Minibinder variants against an HU family DNA-binding protein from Chloroflexota

A phenylalanine on one helix of the target, an HU family DNA-binding protein from Chloroflexota, meets both helices of a 63-residue minibinder. All structures here are predicted, and every effect comes from a computed assessment of the interface, not a measurement.

Target sequence: MNHTQRIAHVARQRRYLTKALVREAVESYFEVLAEDISTGDWVDLPGIGKLQVIQEDANVELTSFGSNGQRVKRRVTRRLRTRIRLYDRFKVRCRNK

Starting binder: MSDSEMIAEGLRAHVGALLESVALEKLKEAKGDKEARKEIMDAYKDALKYAAERTDEFMEILS

The two are predicted to dock like this:
């Protein structure tokens, strides 16, 4: 279930719409969006564009083979890099604001 | 307007549209129940404000 489906899903758990329910729905939207982005894949933001968050290798522990074939571990700290690709129609809408 | 600002505005609009759709469904289910309809509208307005706050927080994580 993607982030766009979460608001309707949470809201359907109750017969009436309350402040607590809608706040839970909004939290779920962003929680799932953050989870989808954490995979490193491109994530579609309907009507907006696509977003990708990549972890760069900087102080993250990595396993590789050394020059003699044995496993070598080193620590590389990860940093986040965000890539954005906006749909053309959305860009036009924002510029006409 | 930067790409980041455009994404933030887009997210607020997208979440707002989803909340509106849900509010309309709940209003149909409530029909003429005035107390339920008022509660639904109050919840919708509160959720829009909350979503704007959550959008700002989300954008800071990306920066």

This residue, target Phe30, contacts binder Val15 on helix 1 and Arg54, Thr55 and Phe58 on helix 2. The largely hydrophobic site extends to target Leu17 in one direction and Leu86 in the other. All mutations are in the binder, and each mutant is made from and compared with the running best, initially the starting design.

(1) The D46E/A51K mutant is flagged as probably binding far more loosely than the running best. Binder Asp46 originally forms a salt bridge with target Arg23, and binder Ala51 rests against target Val26. The mutant cannot be placed reliably. A long, charged lysine may fit poorly against the valine, but this pair alone cannot separate the two mutations.

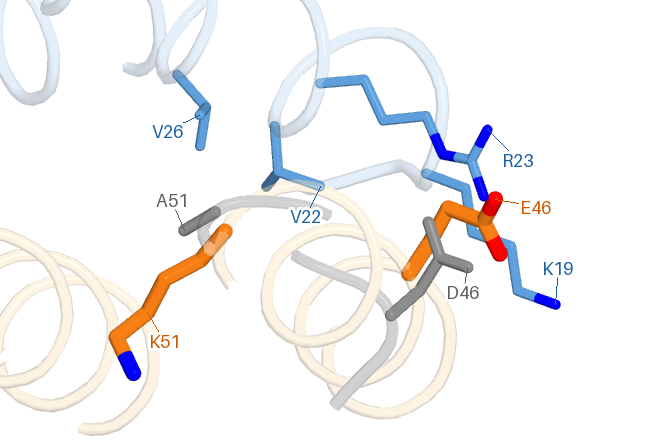
D46E and A51K overlaid on the earlier pose near target Lys19, Arg23 and Val26, with old side chains gray, new ones orange and target residues blue. These views use one predicted model apiece and draw its polar contacts as dashes; the text counts only contacts that most of the models share.

(2) What E9Y/G10V/A23I does to predicted binding is reduce it sharply. In the running best, binder Glu9 pairs with target Lys97, while binder Gly10 grazes target Ile48 and Phe90, and binder Ala23 grazes target Leu17. Charge loss or crowding along helix 1 could be responsible, but there is no dependable mutant structure to tell them apart.

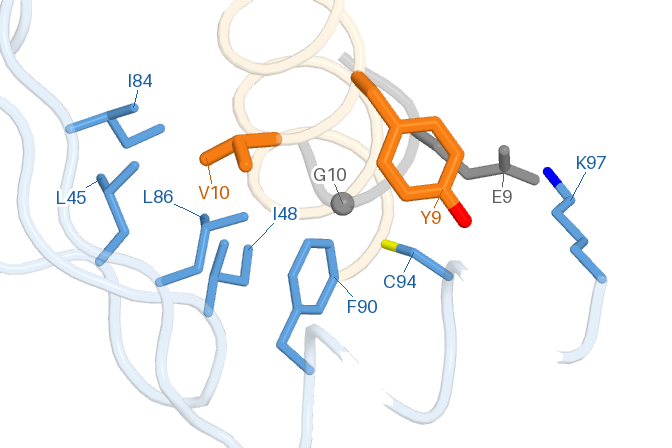
G10V and E9Y near target Ile48, Phe90 and Lys97.

(3) G10I, within binder helix 1, is predicted to strongly disfavor binding and leaves the binder's placement uncertain. This single mutation shows that a position with little contact can still matter. Glycine probably lets the helix approach target Ile48 and Phe90 more closely than a branched side chain allows.

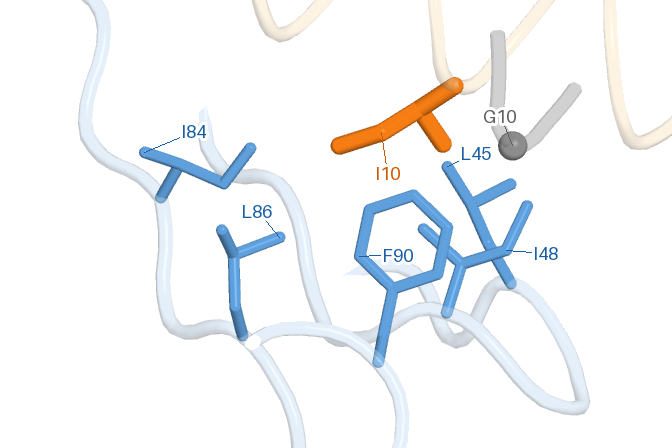
G10I near target Leu45, Ile48 and Phe90.

(4) If we introduce D42L and A43Q, we expect much looser binding. Binder Asp42 only brushes target Lys19, whereas binder Ala43 nestles among target Leu17, Thr18, Lys19 and Val22. Crowding by glutamine is plausible, although the mutant's contacts are unresolved and neither mutation is tested alone.

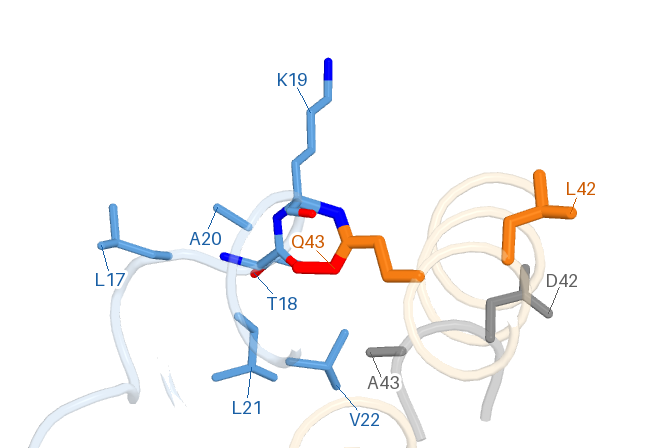
A43Q and D42L near target Leu17, Thr18, Lys19 and Val22.

(5) With I7S and F58N in place, modelled binding is far weaker. Binder Ile7 originally lies against target Leu45, Ile84 and Leu86, and binder Phe58 against target Phe30, Leu33, Ala34 and Ile37. No convincing complex emerges, presumably because smaller polar side chains cover one or both hydrophobic patches poorly.

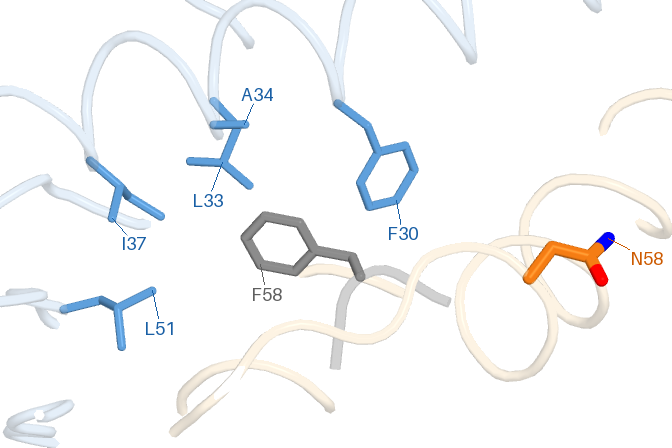
F58N overlaid on the earlier pose near target Phe30, Leu33 and Ile37.

(6) The sequence containing M6V, H14S and A43W is predicted to bind much more loosely. Beforehand, binder Met6 contacts target Leu86, Phe90 and Cys94, and binder His14 hydrogen-bonds to target Tyr29. The mutant's geometry is uncertain, but valine and serine may fall short of these partners, and tryptophan may overfill the space around binder position 43.

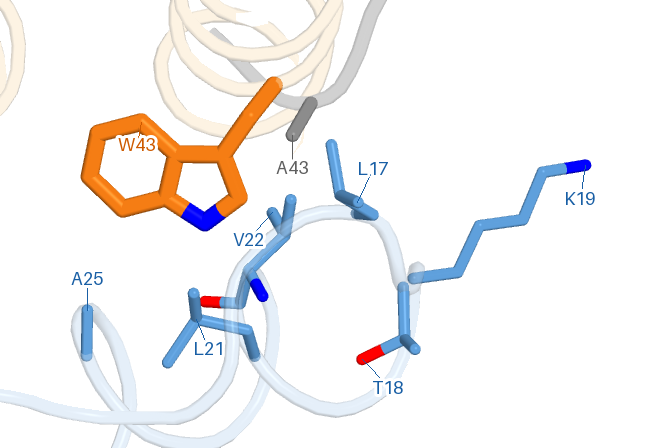
A43W near target Leu17, Lys19 and Val22.

(7) V22M is flagged as probably binding far more tightly, and this mutant becomes the running best. On binder helix 1, valine contacts target Ile7, Ala8, Ala11 and Leu17, whereas methionine contacts target Leu17, Leu21 and Ala25. The longer, flexible side chain appears to suit this nonpolar patch. Contacts also shift along the helix: binder Leu11 gains target Leu33, binder His14 trades target Thr4 for Leu45, and binder Leu18 loses target Ile7 and Tyr29. The benefit may therefore include a broader resettling of the interface.

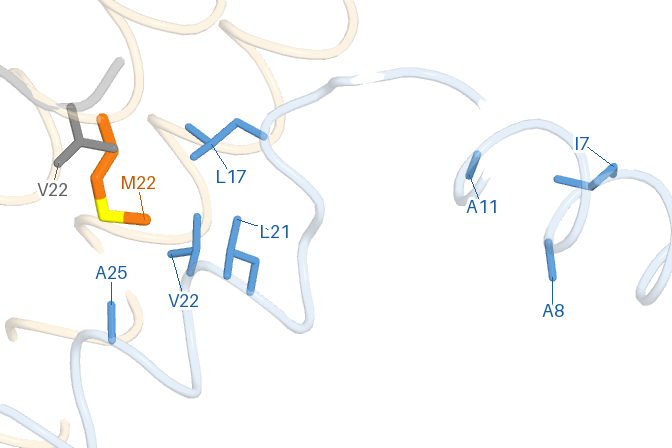
V22M among target Ile7, Ala11, Leu17, Leu21 and Ala25.

(8) The computed effect of A13M/V15T/K26S is to improve binding, and all three mutations are carried forward. Binder Ala13 has no consistent partner, but methionine reaches target Phe90 and Arg93. Binder Thr15 keeps valine's contacts with target Tyr29 and Phe30 while losing Val26. At binder position 26, lysine's packing along target Arg15, Tyr16 and Leu17 gives way to a serine that still touches Leu17 and hydrogen-bonds to the Arg15 and Leu17 backbone. The added methionine packing could explain the gain, but no mutation is isolated.

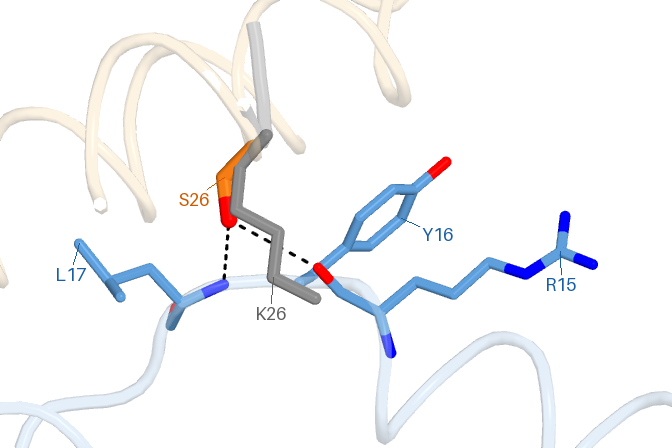
K26S beside target Arg15, Tyr16 and Leu17.

(9) S4N, L18P and E29N, all within binder helix 1, together strongly disfavor predicted binding. In the running best, binder Ser4 skims target Ile84, while binder Leu18 and Glu29 meet target Ala25 and Tyr16, respectively. The mutant has no well-defined placement. Proline lacks the backbone NH needed in mid-helix, making it a likely but unproven cause.

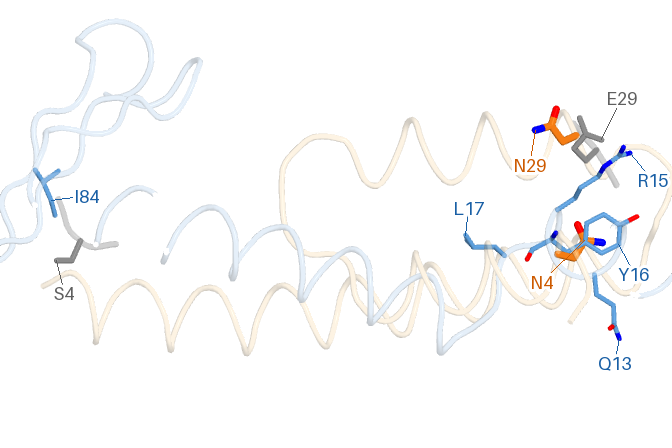
E29N and S4N overlaid on the earlier pose, with target Arg15, Tyr16 and Ile84.

(10) If we introduce D46E alone, we expect steady binding, and the running best is retained. On binder helix 2, aspartate touches target Lys19 and forms a salt bridge with Arg23, whereas glutamate makes only glancing contact with that arginine. The bridge thus seems dispensable. This points to A51K as the liability in mutant 1, although the background has since changed.

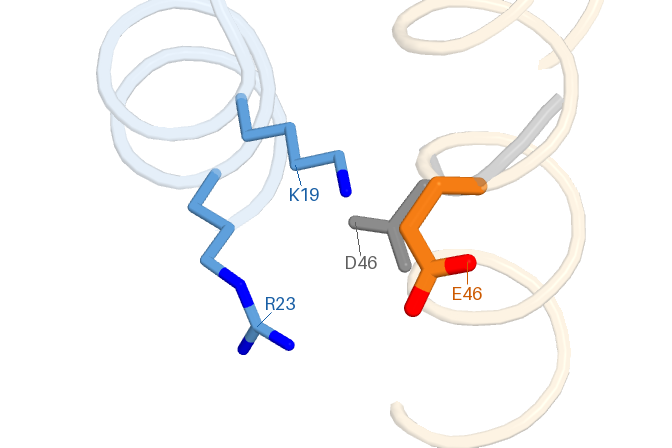
D46E beside target Lys19 and Arg23.

(11) With D3W, E9D and R54I in place, computed binding is far weaker. Before mutation, binder Asp3 lies against target Ile84 and Leu86, binder Glu9 pairs with target Lys97, and binder Arg54 spans target Val26 and Phe30. The new contacts cannot be assigned. Tryptophan may be too bulky, or aspartate and isoleucine may lack the reach of the residues they replace.

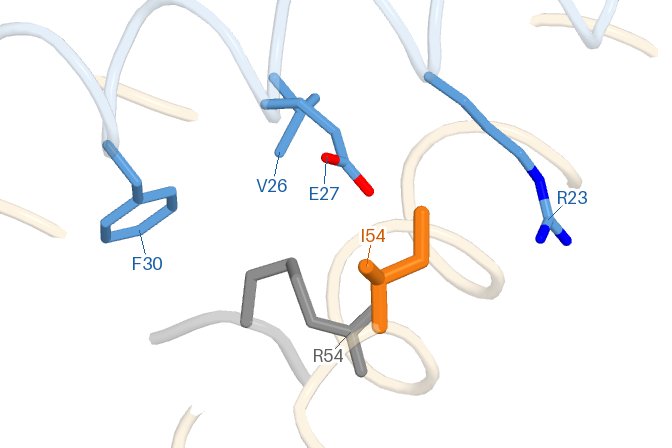
R54I overlaid on the earlier pose near target Val26 and Phe30.

(12) The sequence containing I7L and S26K is predicted to bind more tightly and becomes the running best. Binder Leu7 keeps target Ile84 and exchanges Leu86 for Leu51. The restored binder Lys26 replaces serine's hydrogen bonds with one to the target Arg14 backbone and lies along Arg14 through Leu17. Binder Asp33 also gains a salt bridge with target Arg15, while some packing elsewhere is lost. Leucine's shape may suit the target strands better, but its contribution is not isolated. Because mutant 8 improves with the opposite exchange at position 26, serine and lysine cannot be ranked.

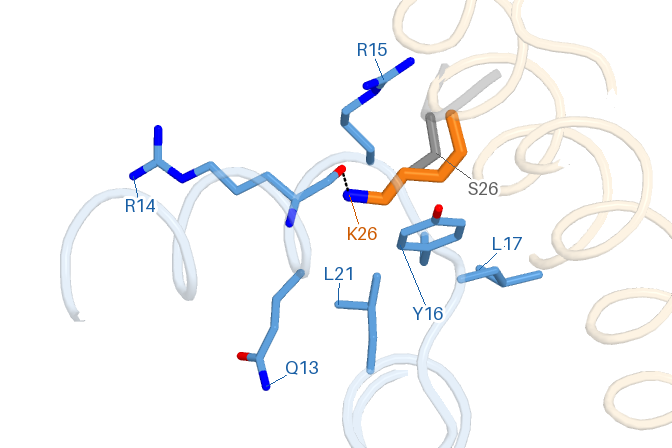
S26K beside target Arg14, Arg15, Tyr16 and Leu17.

(13) L7M/D33W/R54N is flagged as probably binding far more loosely. The mutations alter the binder leucine facing target Leu51 and Ile84, remove the loop charge paired with target Arg15, and shorten the side chain covering target Val26 and Phe30. Any of these could contribute, and no trustworthy arrangement is available to distinguish them.

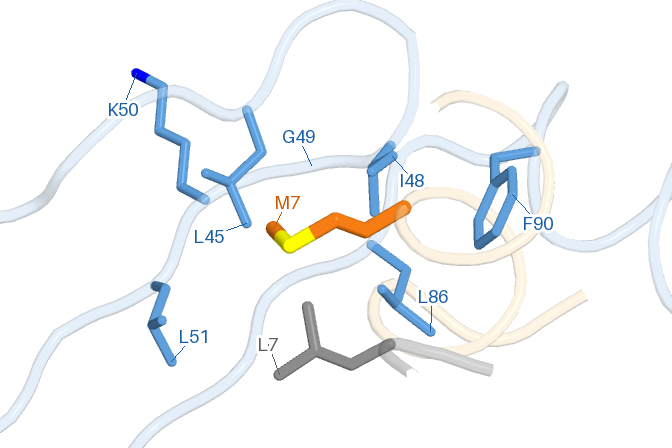
L7M overlaid on the earlier pose near target Leu45, Leu51 and Leu86.

(14) What M13Y/F58I does to modelled binding is reduce it greatly, leaving the complex ill-defined. A rigid tyrosine may not reproduce the fit of binder Met13 against target Phe90 and Arg93. Isoleucine, though hydrophobic, may not cover target Phe30, Leu33 and Ile37 as binder Phe58 does. Both replacements of Phe58 tried so far accompany large losses, but neither comes alone.

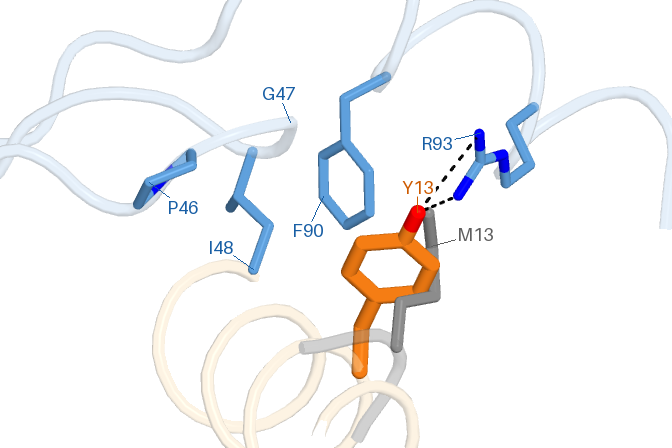
M13Y near target Pro46, Phe90 and Arg93.

(15) M6F and A36Q, within the binding region, together have a neutral predicted influence and are not kept. Binder Phe6 retains methionine's contacts with target Leu86, Lys91 and Cys94 and adds Phe90. Binder Gln36 keeps alanine's contact with target Tyr16 and adds hydrogen bonding to Arg15. Elsewhere, binder Glu39 gains a salt bridge with target Arg12, but binder Lys26 loses packing against target Arg14 and Leu17, which may offset the additions.

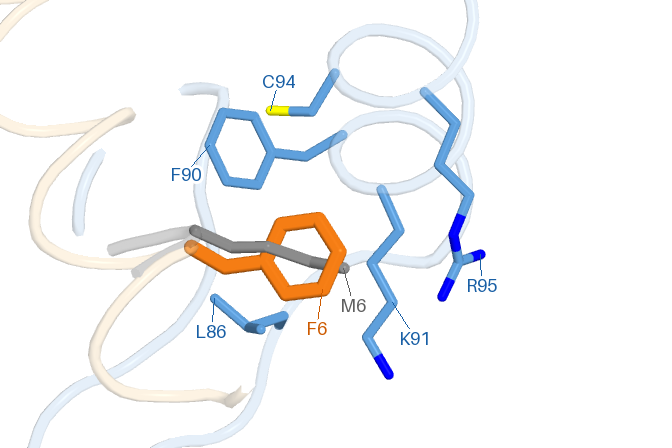
M6F among target Leu86, Phe90, Lys91 and Cys94.

(16) If we introduce T15S, we expect essentially unchanged binding, and the running best stands. Binder Thr15 sits against target Tyr29 and Phe30, whereas serine scarcely reaches Tyr29, and binder Leu11 also loses that tyrosine. The contacts do not explain why this reduced packing is tolerated.

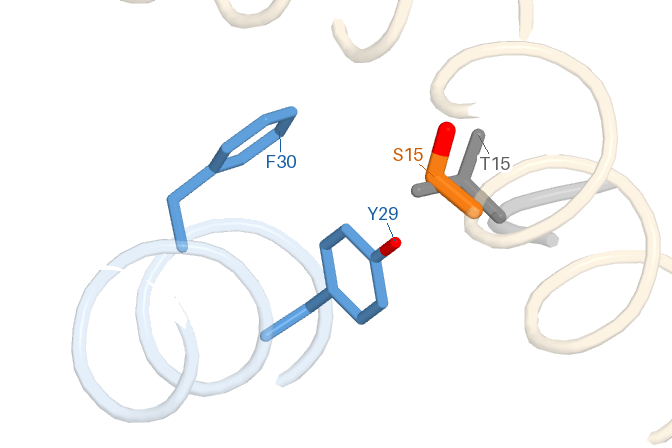
T15S beside target Tyr29 and Phe30.

The best design overall is mutant 12, which differs from the start by I7L, A13M, V15T and V22M. It has a confidently modelled interface and is predicted to bind far more tightly than the starting design.

Final binder: MSDSEMLAEGLRMHTGALLESMALEKLKEAKGDKEARKEIMDAYKDALKYAAERTDEFMEILS

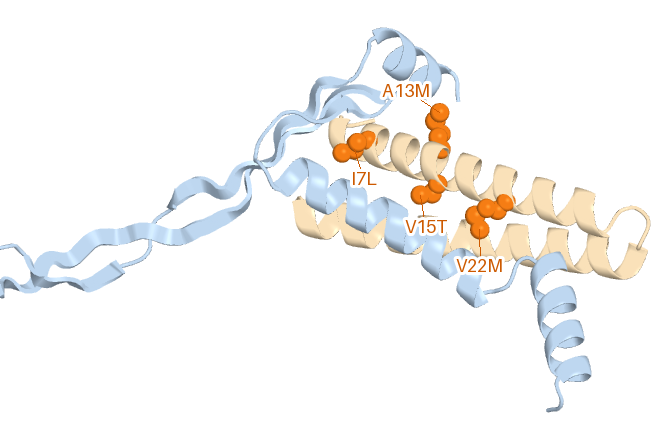
The final complex, with the target pale blue, the binder pale orange and side chains differing from the start as orange spheres.

For this target, the predictions favor closely fitted hydrophobic side chains on both binder helices. On helix 1, the clearest preference is Met22, against target Leu17, Leu21 and Ala25. Binder Leu7, facing target Leu51 and Ile84, and binder Met13, facing target Phe90 and Arg93, are favored as parts of combinations. On helix 2, combined mutations suggest keeping aromatic Phe58 and long Arg54 around target Phe30. The best design's polar contacts include binder Glu9, His14, Lys26 and Asp33 with target Lys97, Tyr29, the Arg14 backbone and Arg15, respectively, though none is tested alone.

The predictions also favor glycine at binder position 10 and, less directly, alanine at 43 and 51, while positions 15 and 46 tolerate conservative changes. They argue against bulk at the glycine and alanine positions and, on evidence from combinations, against small polar residues at 7 and 58 or proline within helix 1.